Ranking nanobody mutants against a ClbS/DfsB family protein

The target is a bacterial four-helix bundle protein of the ClbS/DfsB family: MTLQEIIADIHALNEDLEAYERKYGVLSETFYESYTSGEEPEDDTWMPDWADWAGAYKILFRRREQYPRAIQALRE

The starting binder is this nanobody, numbered sequentially along its chain: ELQLVESGGGLVQAGGSLTVSCAASGRTDGIEAMGWSRQAPGKERELVAGIDADGNTLYADTVKGRFTISRDNAKNTLYLQMNSLKPEDTAMYYCAAGRYEGGGRFTVYWGQGTQVTVSG

Predicted structure:
Amino acid sequence: MTLQEIIADIHALNEDLEAYERKYGVLSETFYESYTSGEEPEDDTWMPDWADWAGAYKILFRRREQYPRAIQALRE
Amino acid sequence: ELQLVESGGGLVQAGGSLTVSCAASGRTDGIEAMGWSRQAPGKERELVAGIDADGNTLYADTVKGRFTISRDNAKNTLYLQMNSLKPEDTAMYYCAAGRYEGGGRFTVYWGQGTQVTVSG
């Protein structure tokens, strides 16, 4: 995965997270703590949003872990 | 292309148990989550259970405590163990997979479904 692709993913996923945060009124960190603890929404109609929100959060975290490695490889 | 094939459906008595399976093949890299949805006659398709790559699970209230979703990553196979089955669980059960395509884009792939019928 190229440095340019990592940066593009980080930007796109941040936009996705911001949209969910506005829709549900909590920051993604708070949502994700509930998601991993097994706490679930009272209404099943927003279960797909929770799955998508969690996926976006995890991939963003993965890209942020990849970014320092990609920068280091560029300097070598 | 990512392909999903369900199996294990059938006829079962109320109170009984059944396991349905979903085999994933093709472009299985980038699957971030899998799940089961069901559609009964005259109803909309509903998400029943989901599991992500880290093992986090999500269940609809109507199946919580009775159904268990699991995944065998070595075989690229998703399972749904259904216990204490009720007639209202009768539906076509569909496997779904969310694959990350890059650039913030997810695609949902669907299987053809397997019929589960609960009598009595």

Nothing here is measured; every structure and outcome is a computed prediction.

My guess from the prediction is that E32D weakens binding relative to the starting design. In CDR1, binder E32 rests against target I59 and forms a salt bridge with target R62. Aspartate keeps the charge but is one carbon shorter, so it may lack the reach this site needs. The mutant cannot be placed reliably on the target, and E32 stays.

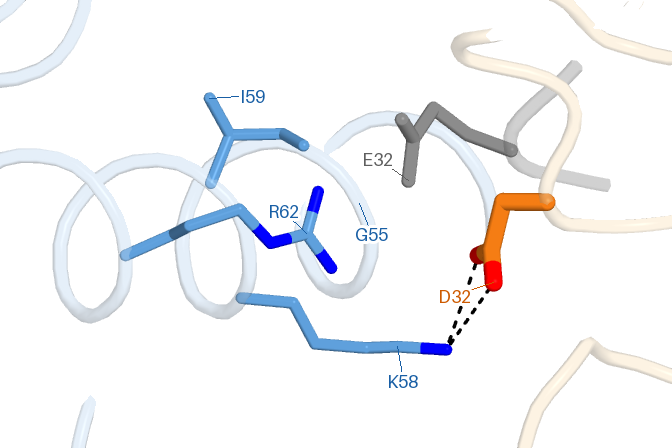
E32D is shown with the old side chain in gray, the new one in orange, and target G55, K58, I59 and R62 in blue. In every panel, a dashed line is a polar contact in that particular model; the text follows the consensus of the predictions, so the two can differ.

After A33F and G98L, predicted binding improves greatly. Neither original residue holds a steady contact with the target. Now binder F33 in CDR1 lies against target A51, and binder L98 in CDR3 meets target A51 and D52. The larger hydrophobic side chains probably fill empty space over this helix, though their separate contributions are unknown. Both mutations are carried forward.

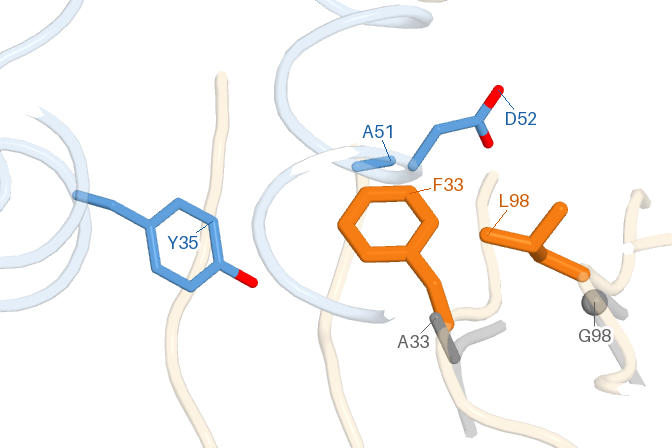
A33F and G98L are shown with target Y35, A51 and D52.

Introducing D52S and L98I sharply lowers the binder's predicted affinity. Binder D52, in CDR2, leans on target Y35, hydrogen bonds to it, and pairs with the positive charge of target K58. Serine cannot supply that charge pairing, while isoleucine branches closer to the backbone than binder L98 and may fit less well against target A51 and D52. No dependable complex emerges, and either mutation could be responsible.

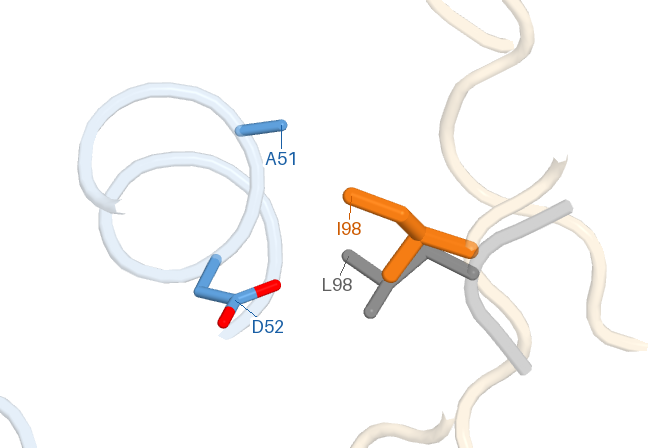
L98I is shown with target A51 and D52.

By the model's reckoning, the mutant with D52F and N56S is a much weaker binder than the best design so far. Phenylalanine cannot make binder D52's polar bonds to target Y35 and K58, and serine offers less surface than binder N56, which lies along target Y35 and T36. These CDR2 losses are inferred, since the mutant's position on the target is uncertain.

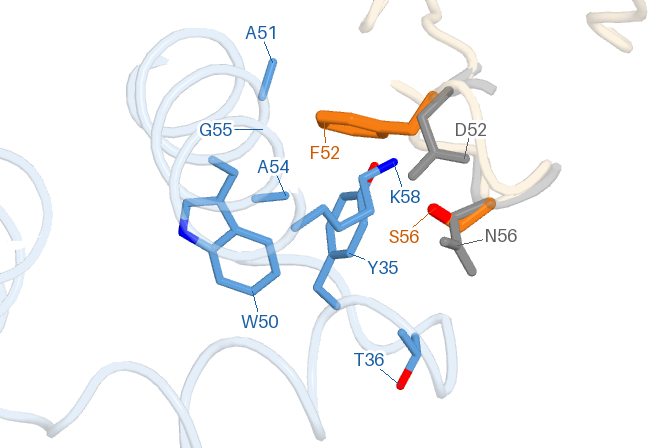
D52F and N56S are overlaid on the earlier design's pose, near target Y35, T36 and K58.

For Y100F with F106I, the computed binding outcome is a large loss. In CDR3, binder Y100 hydrogen bonds to target D9 and touches D9, L13 and I59, while binder F106 covers target G55, A56 and I59. In the mutant, F100 moves onto the patch that F106 vacates, and I106 finds no lasting contact. Binder L47 also leaves target P48, and new polar contacts elsewhere apparently do not compensate.

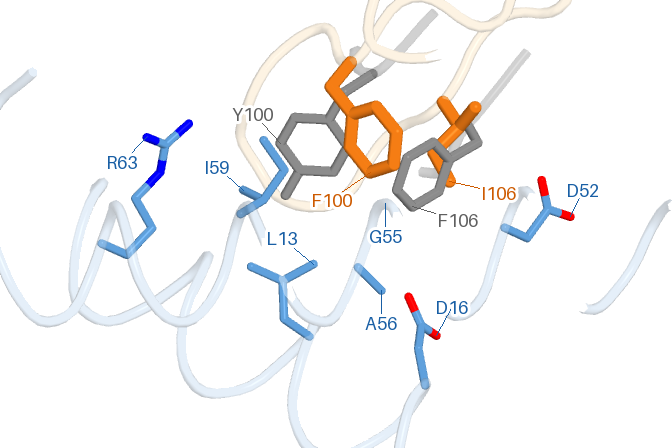
Y100F and F106I are shown with target residues including L13, G55, A56 and I59.

Going by the prediction, I expect E32L with Y100F to weaken binding severely. Leucine removes the charge that binder E32 offers to target R62, and phenylalanine removes the hydroxyl that binder Y100 offers to target D9. The model finds no convincing arrangement for the complex, and this mutant alone cannot show which change matters.

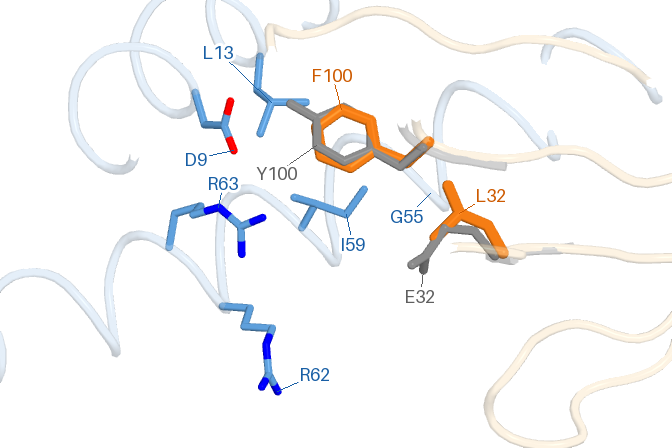
E32L and Y100F are shown with target D9, L13, G55, I59, R62 and R63.

After Y100F alone, modelled binding remains comparable to that of the best design so far. The binder's ring still sits against target D9, L13 and I59, although the hydrogen bond is gone and binder L98 slips off target A51. The hydroxyl therefore seems dispensable here, which points to E32L, or the combination, as the previous mutant's problem. With no gain, Y100 is retained.

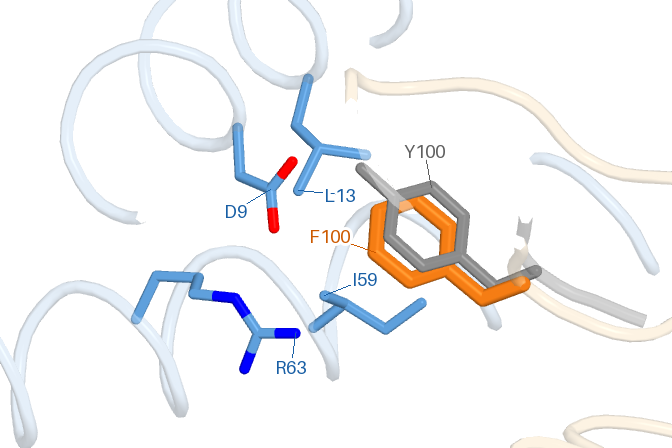
Y100F is shown with target D9, L13, I59 and R63.

Introducing D52V and Y59I into CDR2 greatly lowers the expected affinity. Valine cannot reproduce binder D52's polar bonds to target Y35 and K58. Binder Y59 hydrogen bonds to target E40 through the backbone, which isoleucine could in principle also do. That makes D52V the likelier cause, but there is no trustworthy structure of the complex to confirm it.

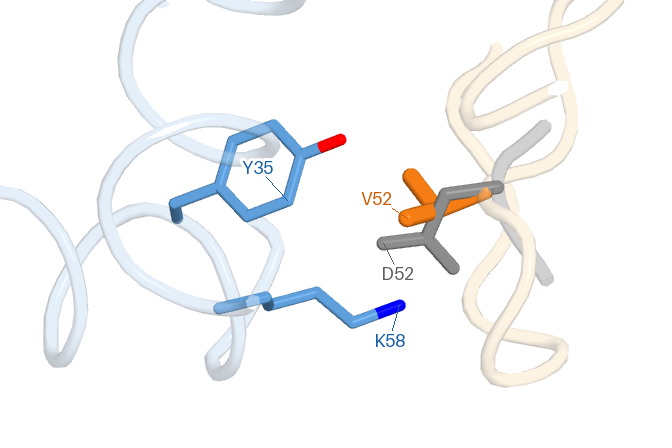
D52V is shown with target Y35 and K58.

The model rates the mutant with N56L and F106R a stronger binder than the best design so far. Binder L56 keeps the contacts with target Y35 and T36. Binder R106 trades phenylalanine's nonpolar contacts with target G55, A56 and I59 for salt bridges to target D16 and D52. A long, positive side chain plausibly suits this acidic patch, though leucine may share the credit. Binder L58 loses touch with target W50, as does binder L98 with target A51. Both mutations are carried forward.

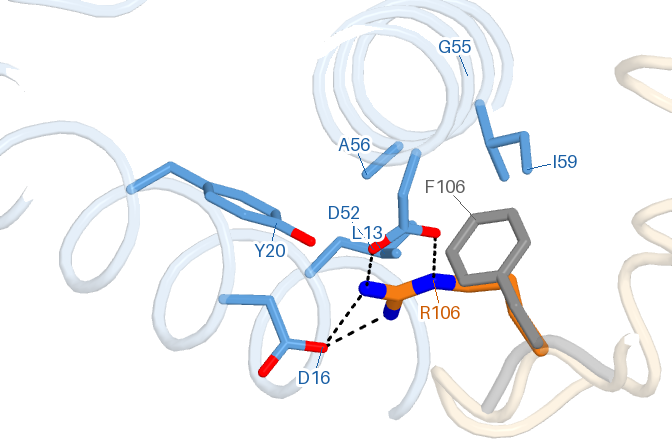
F106R is shown with target residues including D16, D52, G55, A56 and I59.

Against this new baseline, the predicted binding outcome for F33W with G102Y is a large loss. Binder W33 meets target A51 just as phenylalanine does, gaining no new partner for its bulk. In CDR3, binder G102 only grazes target D9, whereas tyrosine reaches target M1 and E5, and binder Y100 stops resting on target D9. The loop may be displaced, but the two mutations' effects cannot be separated.

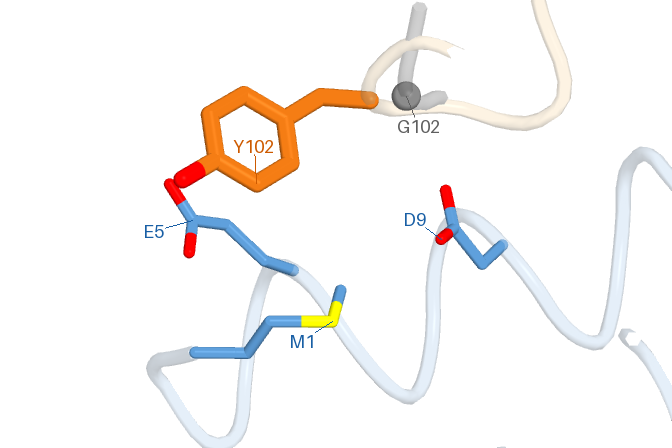
G102Y is shown with target M1, E5 and D9.

My reading of the model is that G102H weakens binding. The histidine reaches target M1, while binder Y100 abandons target D9, hydrogen bonding to target D52 and settling against target G55 instead. Both side chains tried at binder position 102 come with a disturbed Y100, suggesting that glycine's small size or flexibility helps the loop sit against target D9.

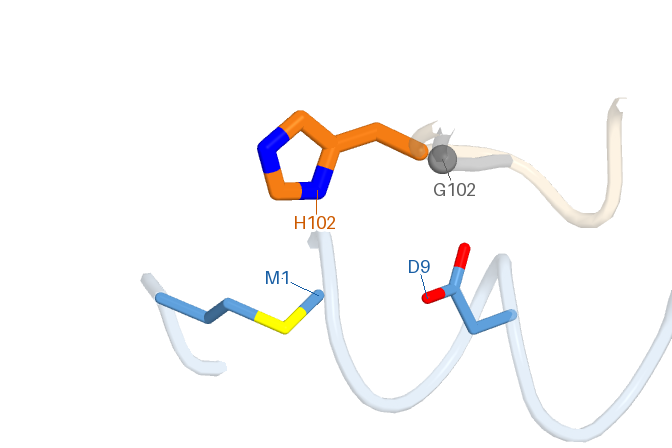
G102H is shown with target M1 and D9.

After D52V and R106V, predicted binding deteriorates sharply. Binder D52 pairs with target K58 and hydrogen bonds to target Y35, while binder R106 pairs with target D16 and D52. A short, uncharged valine can fill neither role. Removing charge pairs from both CDR2 and CDR3 may be why the model cannot settle on a bound arrangement.

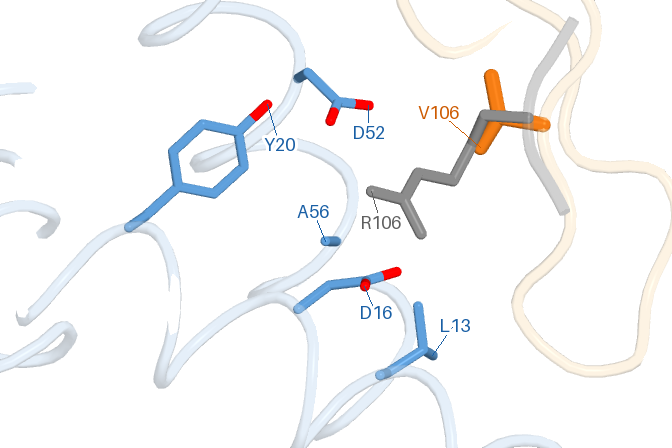
R106V is overlaid on the earlier design's pose, near target L13, D16, Y20, D52 and A56.

Introducing A53G and L58D into CDR2 lowers the computed affinity by a wide margin. Binder A53 only brushes target K58, but binder L58 lies against target Y35 and E40. Aspartate there would replace a hydrophobic contact with a negative charge beside a glutamate, and glycine may loosen the loop. Both explanations are tentative, because the mutant has no reliable placement.

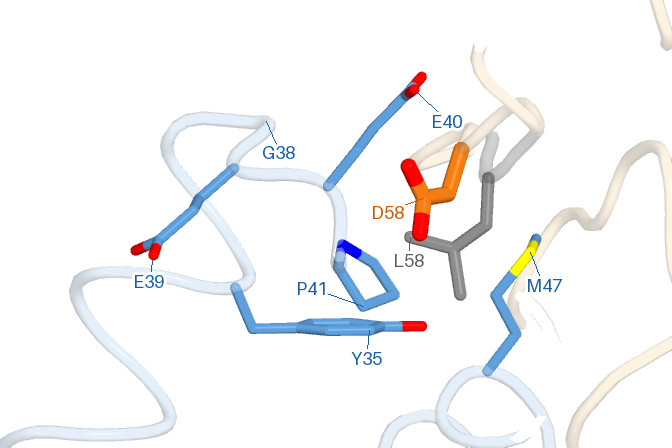
L58D is shown with target residues including Y35, E39, E40 and M47.

By the model's reckoning, G104R makes a much weaker binder than the best design so far. In CDR3, binder G104 skims target D9, A12, L13 and D16. Arginine lies against target A12 but forms no salt bridge with the nearby acids. Binder Y100 and R106 lose their snug fit against target D9 and D16, respectively, while picking up other contacts. Acidic surroundings probably cannot make up for a lack of room.

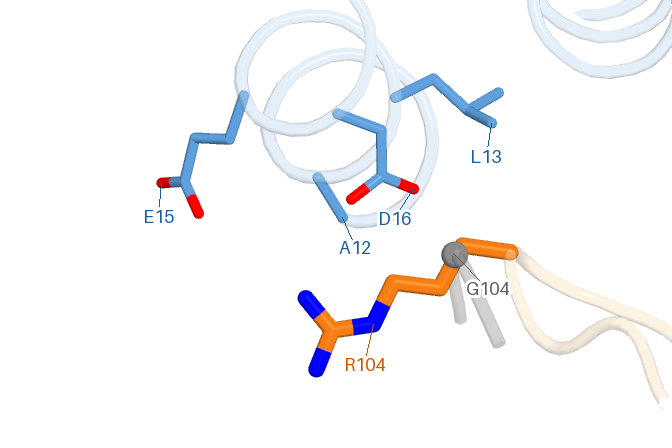
G104R is shown with target A12, L13, E15 and D16.

For Y100W, the modelled binding outcome is a loss. Binder Y100 touches target D9 and I59 and hydrogen bonds to D9. Tryptophan leaves D9 and spreads over target L13, G55, A56 and I59, while binder R106 fits less closely against target D16. Since Y100F is tolerated in an earlier design, the larger ring is a likelier cause than the missing hydroxyl.

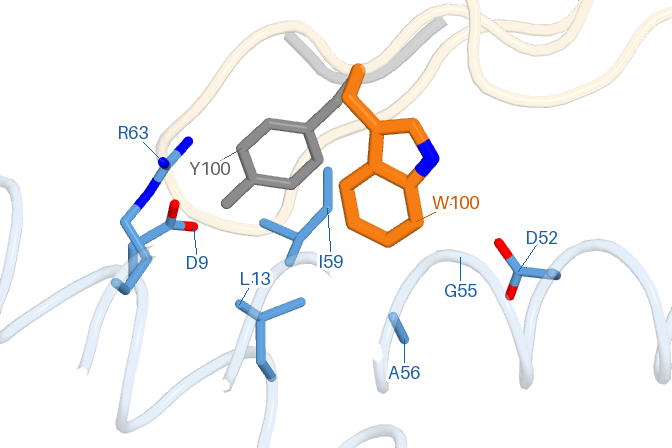
Y100W is shown with target residues including D9, L13, G55, A56 and I59.

My guess from the prediction is that E32R with D52Y greatly weakens binding. Arginine puts a positive charge where binder E32 pairs with target R62, inviting repulsion. Tyrosine replaces the compact acid facing target K58 with a bulky, neutral ring. The predicted complex is too uncertain to show whether one or both changes do the damage.

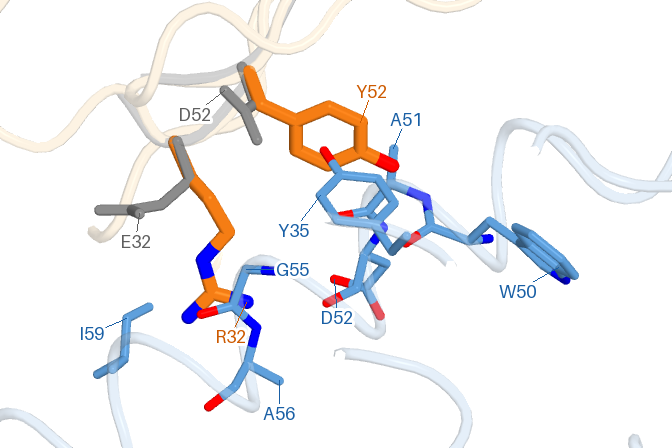
E32R and D52Y are overlaid on the earlier design's pose, near target Y35, A51, G55 and I59.

After F33I, computed binding deteriorates greatly. Binder I33 still touches target A51, but binder A60 parts from target D44, and binder R106 shifts its close contact from target D16 to target D52. These modest changes do not fully explain so large a loss. A flat ring may seat the binder on this helix better than a branched side chain does.

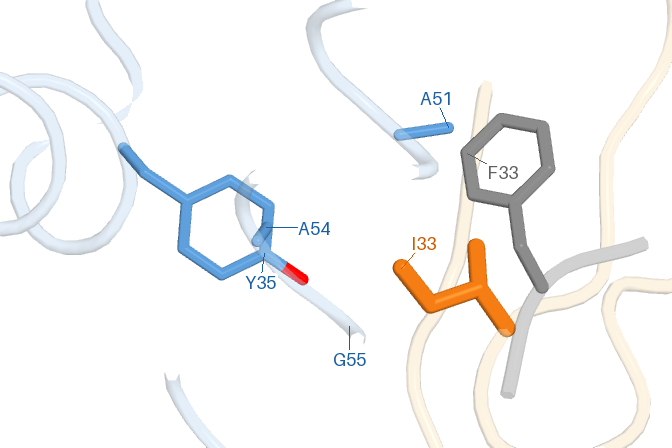
F33I is shown with target Y35, A51, A54 and G55.

Introducing E32L alone raises the binder's predicted affinity. Binder L32 gives up the salt bridge to target R62, keeps the contact with target I59 and adds one with target G55, although binder Y100 eases off target D9. Leucine plausibly suits the nonpolar surface that a glycine leaves open on a helix. The same mutation fares badly alongside Y100F in a design lacking L56 and R106, so its value appears to depend on context. Here it is kept.

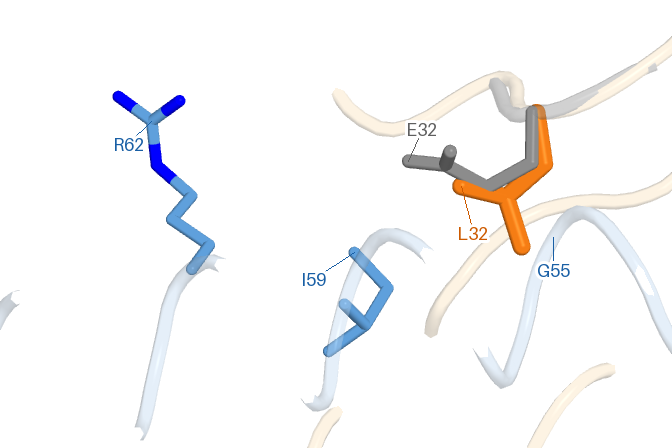
E32L is shown with target G55, I59 and R62.

The best design overall carries E32L, A33F, N56L, G98L and F106R, and is predicted to bind far better than the start: ELQLVESGGGLVQAGGSLTVSCAASGRTDGILFMGWSRQAPGKERELVAGIDADGLTLYADTVKGRFTISRDNAKNTLYLQMNSLKPEDTAMYYCAALRYEGGGRRTVYWGQGTQVTVSG

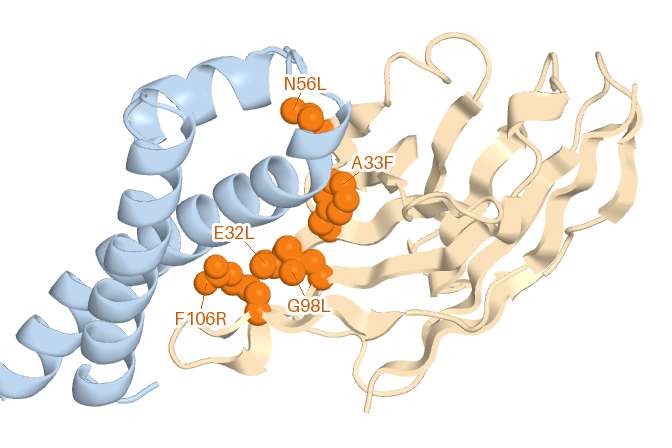
The final complex is shown with the target in pale blue, the binder in pale orange, and side chains that differ from the start as orange spheres.

Against this target, the predictions favor hydrophobic side chains along the target helix running through A51 to I59. Binder F33 covers target A51, binder L98 meets target D52, and binder L32 lies over target G55 and I59. Binder position 100 suits a single aromatic ring, tyrosine or phenylalanine, between target D9 and I59. Leucines at binder positions 56 and 58 rest on target Y35, and framework L47 meets target M47 and P48.

Around these contacts, the predictions favor complementary charges: binder D52 and D54 facing target K58, binder K64 facing target E40, and binder R106 between target D16 and D52. Every mutant lacking binder D52 fares much worse, though each also carries another mutation. Backbone hydrogen bonds complete the interface, linking binder Y59 and D61 to target E40 and D44, and binder G103 and G104 to target D9.

The predictions argue against bulky replacements for binder G102 and G104, tryptophan at position 100, isoleucine at 33, aspartate at 32 and, less certainly, an acid at 58. They tend to reward added bulk where it fills open space and to penalize it where it displaces the binder's neighbouring residues.